# Substitutions in a nanobody designed against TusB

The target is the sulfurtransferase complex subunit TusB from Hahella.

Target sequence: MVLHIFNKGIRHRELLKTCAELIGPDDSLLLIEDGVIWAKEHRENALIQGLLDAGVKVYALKEDLMARGIAAADAIAIADYAQFVELTERHPRSVSWF

Starting nanobody, numbered sequentially rather than by an antibody scheme: QVQLQESGGGLVQAGGSLRLSCAASGRTTSNFSMGWFRQAPGKEREFVAAISGIDDKTYDADSVKGRFAISRDNAKNTVYLQMNSLKPEDTAVYYCAAKKSVDYDYGAEEFDYWGQGTQVTVSS

Modelled complex:
């Protein structure tokens, strides 16, 4: 179980593609900082949609969504700072995609 | 779009058991916290049980502790409420609900998606 933490915005689609290719079935994706743009509903968001369709748990950080005025799509869970800490404690390993 | 559909309600005698199901459709809800609420005629909707979207820990209202158990099957995208030792005061419409925010505030106002409800009637 790996927690993948991704903080890059829309200009780093290739990094997100690499992340999506490496995510295992028991892993989680946490979108933080500029990466929360990927939580937004839009028709070109095939990478996140593919993860959701595969049953990958996708979270976006509440504070970063609020700071950017972004509403997360229906299927994206919202974690605050306290839940971010809990996610890191629950996963034996974390990988940062910065 | 997440859509929730409850089933398994009905008429049961006191001391009996029922298992409610809540099937989610549209997208997986494995990363959401899920809950059951109930509403008896003339009363406010009350919390029954919840299961965390992070760690699958369960939380029960005092009025049902030891008698009801929430569980989930992520492969079926389904949440259950096992109800044992039913009492006439358990008579209510039972609602499944989903919460995108995975904090531990289980007030009804914190839930984003709701089913239509299923009637449970416990006769004496």
């Amino acid at each position: 179980m790996v927690l993948h933490i991704f903080n890059k915005g829309i200009r780093h689609r290739e990094l997100l593609k690499t992340c999506a290719e490496l995510i295992g079935p028991d892993d989680s994706l946490l979108l933080i900082e500029d990466g929360v743009i990927w939580a937004k509903e839009h028709r070109e968001n095939a990478l996140i949609q593919g993860l959701l369709d595969a049953g990958v748990k996708v979270y976006a950080l509440k504070e970063d969504l609020m700071a950017r005025g972004i509403a997360a799509a229906d299927a994206i869970a919202i974690a605050d700072y306290a839940q971010f800490v809990e996610l890191t404690e629950r996963h034996p390993r974390s990988v940062s995609w910065f | 779009q997440v859509q929730l559909q409850e089933s398994g309600g009905g008429l049961v005698q006191a001391g009996g058991s029922l298992r409610l199901s809540c099937a989610a459709s549209g997208r997986t809800t494995s990363n959401f916290s899920m809950g059951w609420f109930r509403q008896a005629p003339g009363k406010e909707r009350e919390f029954v049980a919840a299961i965390s979207g992070i760690d699958d820990k369960t939380y029960d209202a005092d009025s049902v502790k030891g008698r009801f158990a929430i569980s989930r099957d992520n492969a079926k995208n389904t949440v259950y409420l096992q109800m044992n030792s039913l009492k006439p005061e358990d008579t209510a419409v039972y609602y499944c609900a989903a919460k995108k925010s995975v904090d531990y505030d289980y007030g009804a106002e914190e839930f984003d998606y709701w089913g239509q409800g299923t009637q449970v009637t416990v006769s004496s």

All structures and effects on binding described here are computed, so they are plausible estimates rather than measurements.

## Design 1: phenylalanine 32 to isoleucine

Changing phenylalanine 32 to isoleucine in the nanobody's CDR1 leaves predicted binding about the same. Phe32 rests against the target's Ala75 and Ala77, while isoleucine reaches only Ala77. A smaller hydrophobic side chain seems sufficient beside these alanines. The starting design remains the parent sequence, the best so far and the basis for the next substitution.

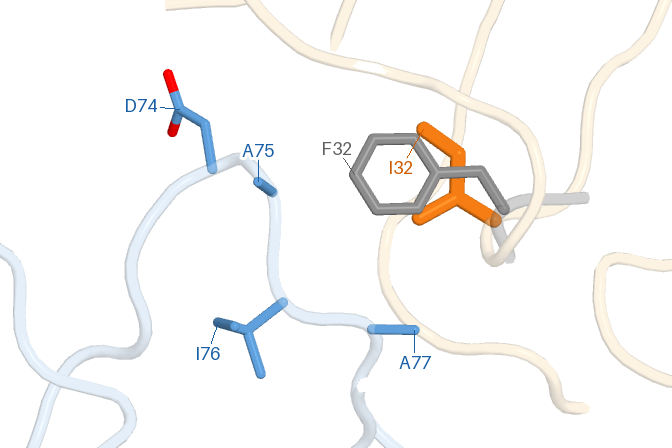
Phenylalanine 32 to isoleucine near the target's Ala75 and Ala77, with the old side chain gray, the new one orange and target residues blue. Only one of the repeated predictions is pictured each time, with dashes for its possible hydrogen bonds; the text goes by what most predictions agree on, which may be fewer bonds.

## Design 2: tyrosine 104 to phenylalanine

With tyrosine 104 changed to phenylalanine in CDR3, the nanobody is predicted to bind worse. Tyr104 lies against the target's helical Glu86 and forms a hydrogen bond with it. The variant cannot be placed reliably, but it lacks only the hydroxyl, which suggests that the bond matters. Tyrosine stays.

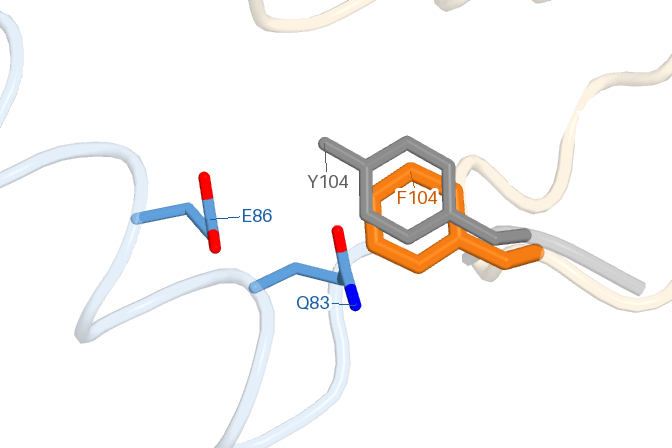
Tyrosine 104 to phenylalanine, with the target's Gln83 and Glu86.

## Design 3: threonine 28 to isoleucine

The CDR1 substitution of threonine 28 to isoleucine is computed to be favorable. Threonine only grazes the target's Leu52, whereas isoleucine settles against Ala75. Elsewhere, the nanobody's Arg27 loses its hydrogen bond to Gln49 and its contact with Ala75, and its Asn31 loses contact with Tyr59. The new hydrophobic contact may outweigh these losses. Ile28 enters the parent sequence.

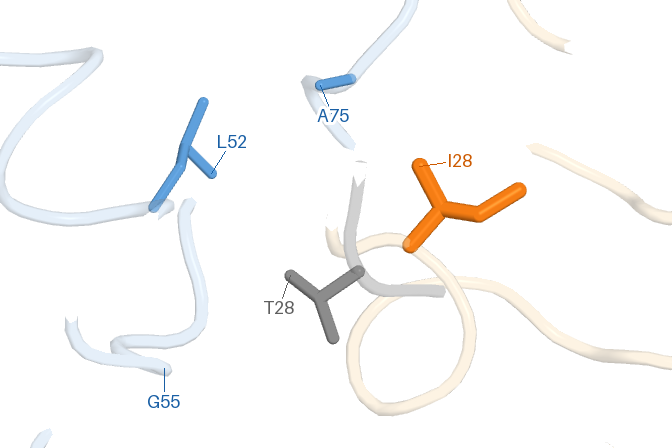
Threonine 28 to isoleucine, with the target's Leu52, Gly55 and Ala75.

## Design 4: lysine 100 to arginine

Lysine 100 to arginine, in CDR3, is neutral by the score. Lys100 donates hydrogen bonds to the backbone of the target's Ala72 and Ala73, lies along Asp74 and Ile78, and pairs backbone to backbone with Ile78. Arginine preserves all of this and adds a bond to the Ile76 backbone, while the nanobody's Asp103 gains contact with Gln83. Either long, positive side chain appears to suit this target loop, and lysine is retained.

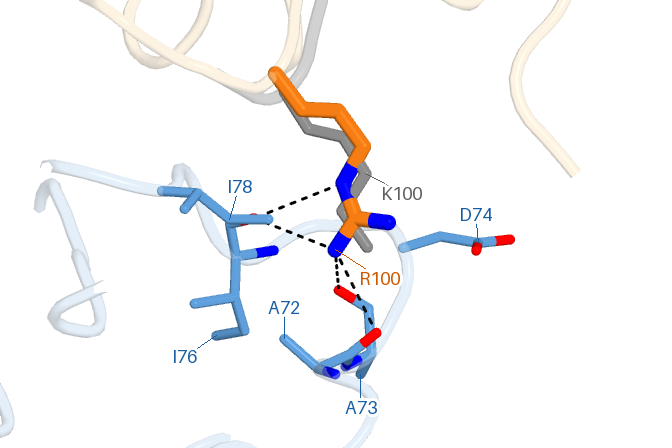
Lysine 100 to arginine, with the target's Ala72, Ala73, Asp74, Ile76 and Ile78.

## Design 5: tyrosine 104 to aspartate

Changing tyrosine 104 to aspartate gives a design that is predicted to bind far worse. The hydrogen bond and close contact with the target's Glu86 disappear, and a negative charge now sits near that glutamate. Repulsion on top of a lost bond would explain why this costs more than phenylalanine does. The parent sequence is unchanged.

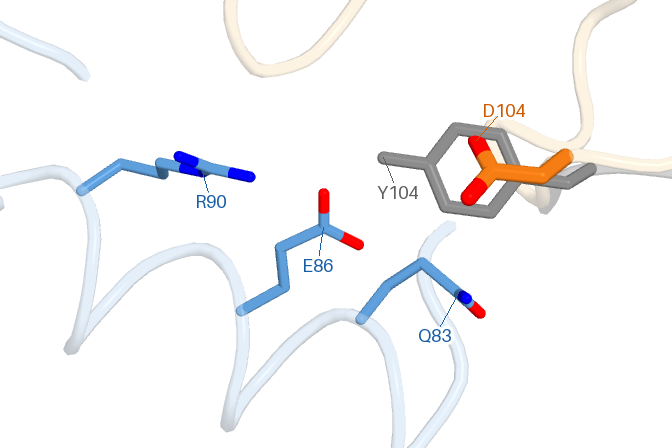
Tyrosine 104 to aspartate, with the target's Gln83, Glu86 and Arg90.

## Design 6: tyrosine 104 to isoleucine

The design with tyrosine 104 changed to isoleucine is inferior by the score. Where tyrosine bonds to the target's Glu86, isoleucine makes no consistent contact with the target. Like phenylalanine, it has no polar group to offer a carboxylate, so hydrophobic bulk alone seems inadequate. Tyr104 is kept.

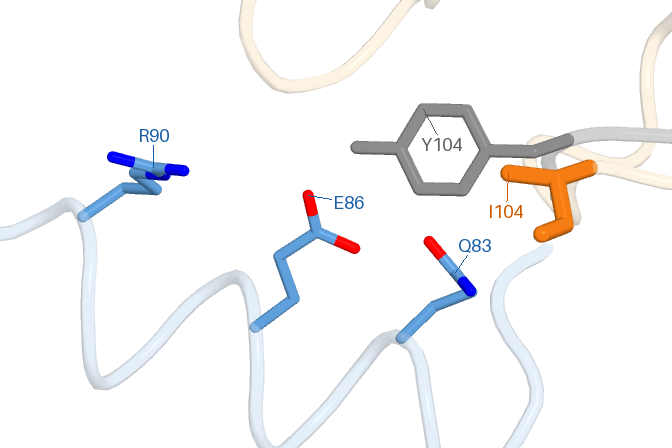
Tyrosine 104 to isoleucine, with the target's Gln83, Glu86 and Arg90.

## Design 7: arginine 27 to lysine and serine 101 to lysine

Together, arginine 27 to lysine in CDR1 and serine 101 to lysine in CDR3 are computed to be strongly unfavorable. In the parent sequence, Arg27 lies against the target's Asp53 and bonds to its backbone, while Ser101 just brushes Ile78. The variant's position on the target is uncertain. Lysine may be a poor stand-in for arginine's broad bonding group, or a poor neighbor for hydrophobic Ile78, but the two effects cannot be separated. Neither substitution is kept.

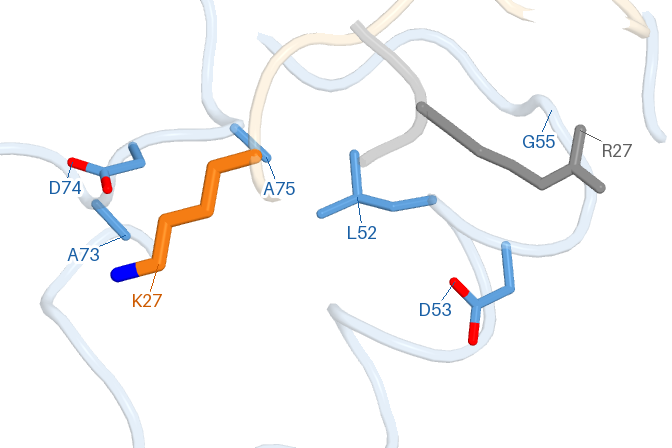
Arginine 27 to lysine, overlaid on the parent's pose, with the target's Leu52, Asp53 and Ala75 among the residues drawn.

## Design 8: tyrosine 113 to glycine

Replacing tyrosine 113 with glycine in CDR3 has little effect on predicted binding. The hydrogen bond to the target's Asp74 is lost and glycine makes no lasting contact, although the nanobody's Asp103 picks up one with Gln83. This tyrosine's bond appears more dispensable than that of Tyr104. With nothing gained, Tyr113 stays.

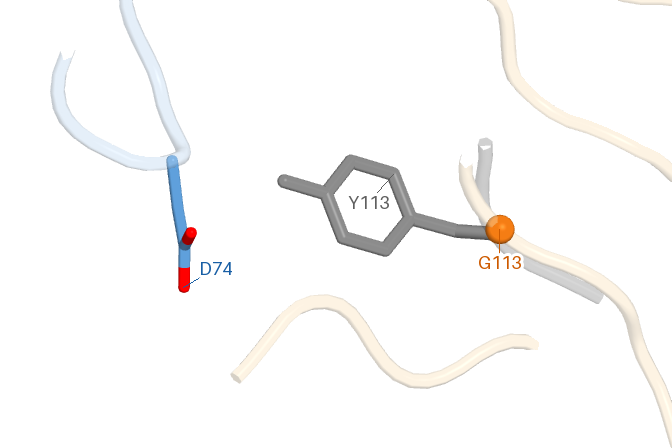
Tyrosine 113 to glycine, with the target's Asp74.

## Design 9: aspartate 103 to tyrosine

Aspartate 103 to tyrosine, in CDR3, makes the design far inferior by the score. Asp103 sits close to the target's Asp80, so removing its charge might be expected to help. The tyrosine variant, however, has no dependable placement on the target. Its ring may be too large for the site, though no contacts are available to confirm this. The substitution is dropped.

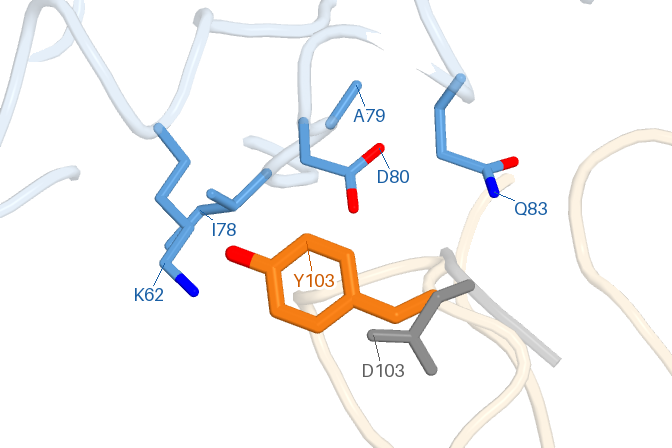
Aspartate 103 to tyrosine, with the target's Lys62, Asp80 and Gln83 among the residues drawn.

## Design 10: isoleucine 54 to leucine and aspartate 103 to serine

Combining isoleucine 54 to leucine in CDR2 with aspartate 103 to serine leaves predicted binding essentially level. Leucine covers the same target residues as isoleucine: Gln83, Glu86 and Leu87. Serine removes the like charge near Asp80 and only skims Asp80 and Gln83, and the nanobody's Asp56 gains a salt bridge to Lys57. These apparently helpful changes yield no clear net benefit, so the parent sequence stands.

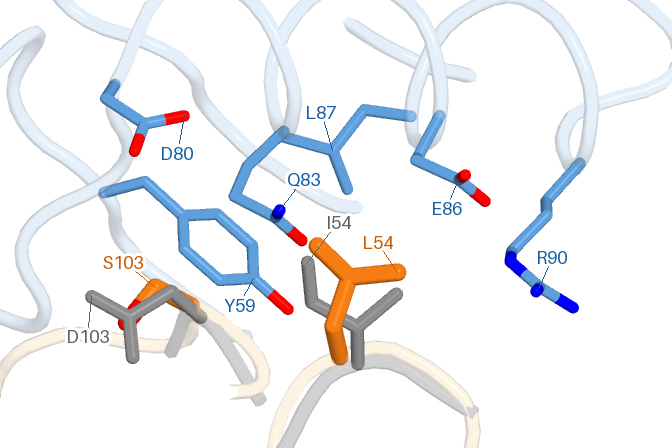
Isoleucine 54 to leucine and aspartate 103 to serine, with target residues including Asp80, Gln83, Glu86 and Leu87.

## Design 11: lysine 100 to tyrosine

When lysine 100 becomes tyrosine, the nanobody is predicted to bind much worse. Lysine's bonds to the backbone of the target's Ala72 and Ala73 have no known replacement, because the variant's binding mode is unresolved. Since arginine is tolerated, the loop probably needs a flexible, positive donor that a rigid, neutral ring cannot imitate. Lys100 remains.

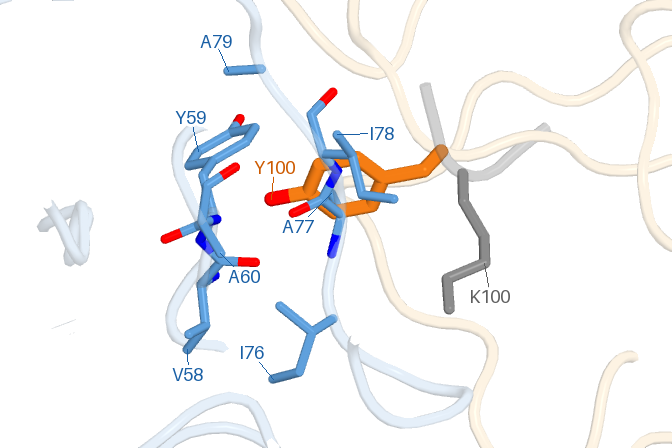
Lysine 100 to tyrosine, overlaid on the parent's pose, with target residues including Tyr59, Ile76 and Ile78.

## Design 12: valine 102 to tyrosine

The CDR3 substitution of valine 102 to tyrosine is computed to be highly unfavorable. Val102 nestles against the target's Tyr59, Ala79 and Gln83, and its backbone bonds to that of Ile78. The variant adopts no trustworthy pose. A large ring plausibly crowds this spot and disturbs the backbone pairing, and valine is retained.

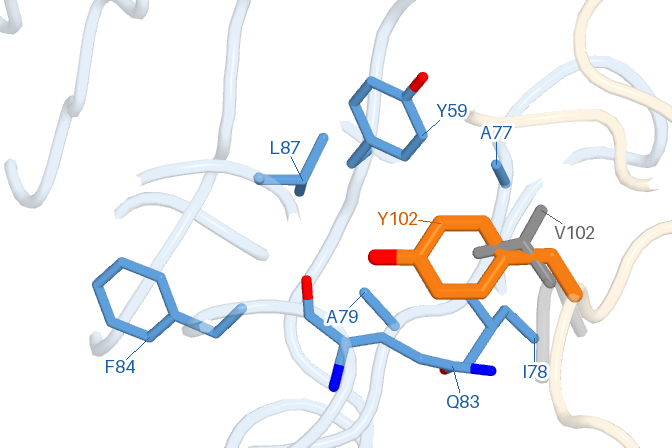
Valine 102 to tyrosine, with target residues including Tyr59, Ile78, Ala79 and Gln83.

## Design 13: isoleucine 54 to leucine

On its own, isoleucine 54 to leucine is about equal to the parent sequence by the score. Leucine again lies against the target's Gln83, Glu86 and Leu87, this time with a backbone hydrogen bond to Arg90 as well. This helix face seems to accept either aliphatic shape. Ile54 stays.

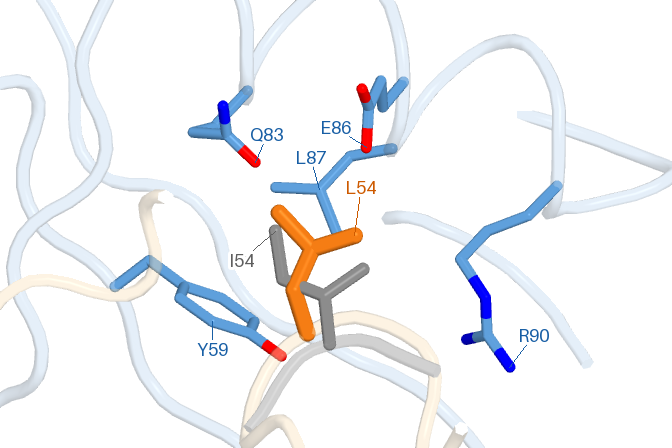
Isoleucine 54 to leucine, with the target's Tyr59, Gln83, Glu86, Leu87 and Arg90.

## Design 14: aspartate 103 to asparagine

With aspartate 103 changed to asparagine, the nanobody is predicted to bind better. Asparagine makes only glancing contact with the target's Asp80 and Gln83, so the likely benefit is relief of repulsion from Asp80 with little change in shape. Losing the charge is not enough in itself: tyrosine fares far worse, and serine, tested alongside Leu54, gives no gain. The contacts do not explain the difference from serine. Asn103 joins Ile28 in the parent sequence.

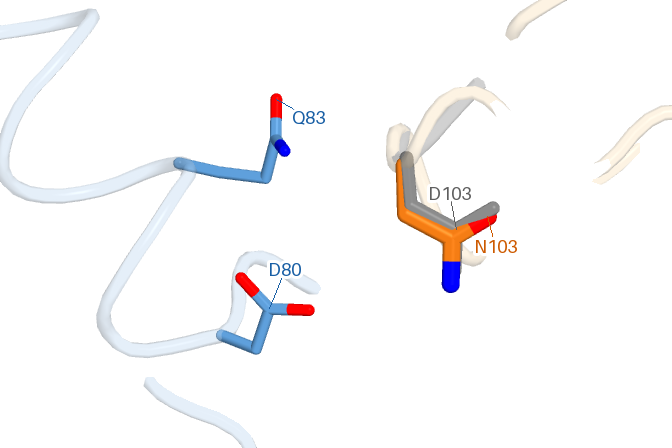
Aspartate 103 to asparagine, with the target's Asp80 and Gln83.

## Design 15: aspartate 55 to tyrosine and valine 102 to histidine

Aspartate 55 to tyrosine in CDR2, paired with valine 102 to histidine, is far inferior by the score. In the parent sequence, Asp55 forms a salt bridge with the target's Arg90, and Val102 fits against Tyr59, Ala79 and Gln83. The variant cannot be positioned with confidence. A ring at 102 recalls design 12, but the loss of Asp55's charge could also be responsible. Both substitutions are discarded.

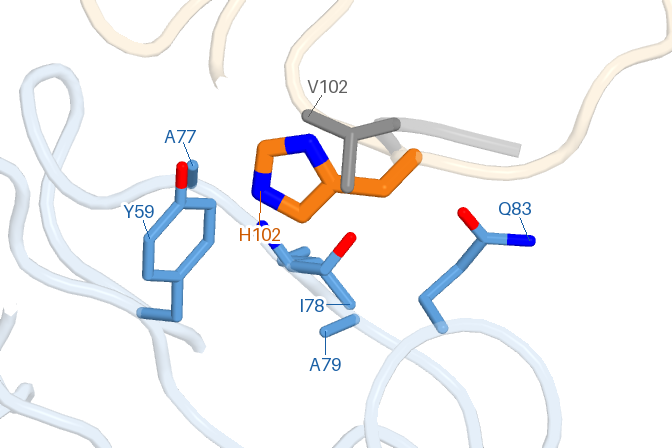
Valine 102 to histidine, overlaid on the parent's pose, with target residues including Tyr59, Ile78, Ala79 and Gln83.

## Design 16: tyrosine 104 to arginine

Tyrosine 104 to arginine is computed to be roughly neutral. A salt bridge to the target's Glu86 replaces tyrosine's hydrogen bond and close contact, while the nanobody's Ile28 loses touch with Ala75. Of the replacements tried at 104, only arginine can donate hydrogen bonds to glutamate, and only arginine matches tyrosine. That points to a need for a donor here. The parent sequence keeps Tyr104.

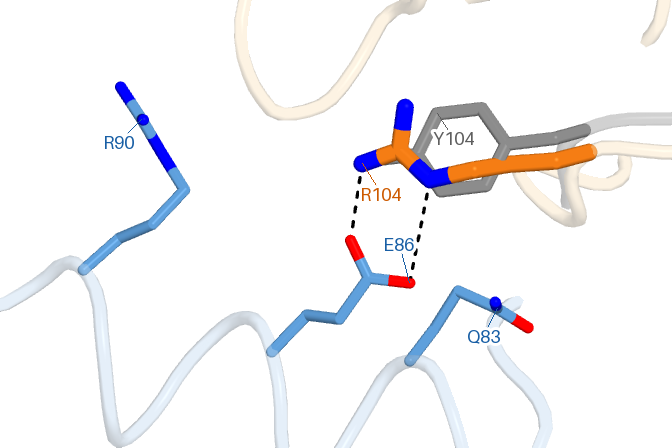
Tyrosine 104 to arginine, with the target's Gln83, Glu86 and Arg90.

## Design 17: phenylalanine 32 to isoleucine and serine 101 to leucine

The design combining phenylalanine 32 to isoleucine with serine 101 to leucine is predicted to bind far better. Leucine rests firmly on the target's Ile78, which serine hardly reaches. Ile32 keeps the contact with Ala77 but gives up those that phenylalanine makes with Ala75 and Ile76.

The surrounding interface also adjusts. The nanobody's Val2 gains a backbone hydrogen bond to Asp74, and its Tyr113 moves against the same target residue. Its Asp55 trades close contact with Arg90 for a backbone hydrogen bond, and its Val102 loses contact with Ala79 and Gln83.

Ile32 alone is neutral in design 1, so the hydrophobic pairing of Leu101 with Ile78 is the likelier source of the gain. However, that comparison uses an earlier parent and Leu101 is never tested alone, so the two may cooperate. Both enter the parent sequence.

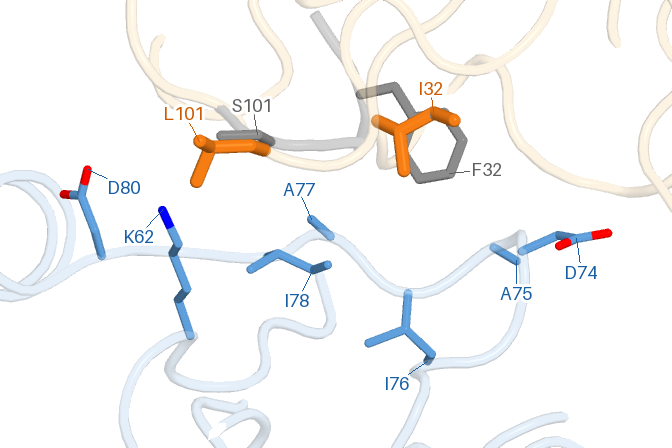
Phenylalanine 32 to isoleucine and serine 101 to leucine, with target residues including Ala75, Ile76, Ala77 and Ile78.

## Design 18: serine 30 to glutamine

Serine 30 to glutamine, in CDR1, makes no appreciable difference by the score. The backbone hydrogen bond to the target's Lys57 persists, and glutamine adds a contact with Gly55. The position seems to contribute mainly through its backbone, which both residues can supply. Ser30 is retained.

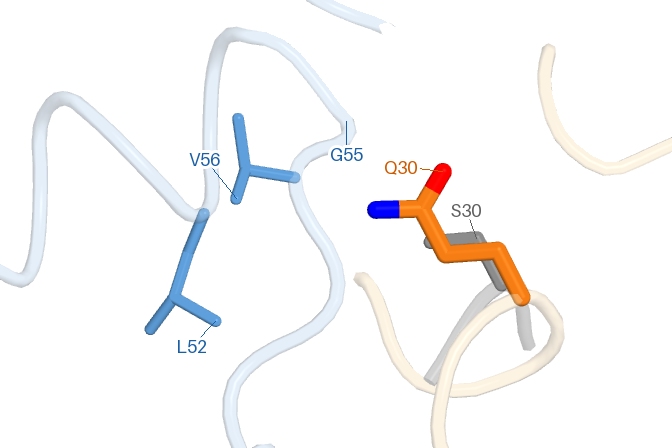
Serine 30 to glutamine, with the target's Leu52, Gly55 and Val56.

## Design 19: asparagine 31 to tryptophan

Changing asparagine 31 to tryptophan in CDR1 is computed to be strongly unfavorable. Asn31 bonds to the backbone of the target's Val58 and Ala75, whereas tryptophan simply leans on Gly55 and Lys57. The nanobody's Ser30 and Gly53 also lose their backbone bonds to Lys57, and its Asp55 loses the one to Arg90. New contacts from its Asp55, Leu101 and Asn103 to Arg90, Ala79 and Gln83, respectively, do not compensate. The bulky indole probably displaces a hydrogen-bond network that the small amide supports. Asn31 stays.

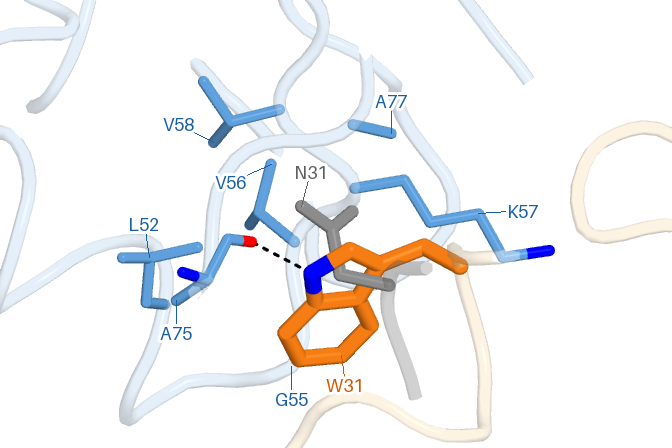
Asparagine 31 to tryptophan, with target residues including Gly55, Lys57, Val58 and Ala75.

## The final design and what the predictions favor

The best design overall is design 17, which carries threonine 28 to isoleucine, phenylalanine 32 to isoleucine, serine 101 to leucine and aspartate 103 to asparagine. It is predicted to bind far better than the starting nanobody, and its interface is modelled with confidence.

Final sequence: QVQLQESGGGLVQAGGSLRLSCAASGRITSNISMGWFRQAPGKEREFVAAISGIDDKTYDADSVKGRFAISRDNAKNTVYLQMNSLKPEDTAVYYCAAKKLVNYDYGAEEFDYWGQGTQVTVSS

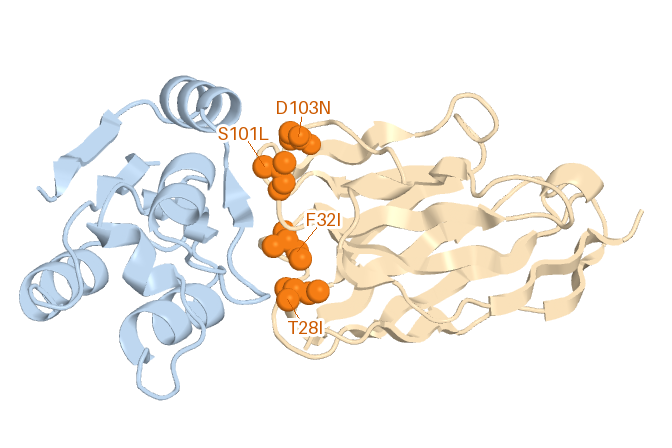
The whole final complex, with the target pale blue, the nanobody pale orange and side chains that differ from the start shown as orange spheres.

The predictions favor a nanobody that engages the target's exposed backbone. Lys100 and Val102 pair with the backbone of the target's Ile78. Position 100 needs a long, positive side chain, lysine or arginine, to reach Ala72 and Ala73. Position 31 is best left as asparagine, bridging the target's Val58 and Ala75.

Around these bonds, the predictions favor aliphatic side chains: Ile28 on the target's Ala75, Leu101 on Ile78, a compact Val102 on Tyr59, and isoleucine or leucine at 54 against the helix bearing Leu87. Isoleucine suffices at 32, beside Ala77. Acidic target residues call for a donor such as tyrosine or arginine at 104, facing Glu86, and for neutral asparagine at 103, near Asp80. Nanobody positions 30 and 113 appear more forgiving.

The predictions argue against large rings at nanobody positions 31, 100, 102 and 103, and against an acidic or purely hydrophobic residue at 104. Lysines at 27 and 101, and Tyr55 with His102, are unfavorable as pairs, with their individual effects unknown.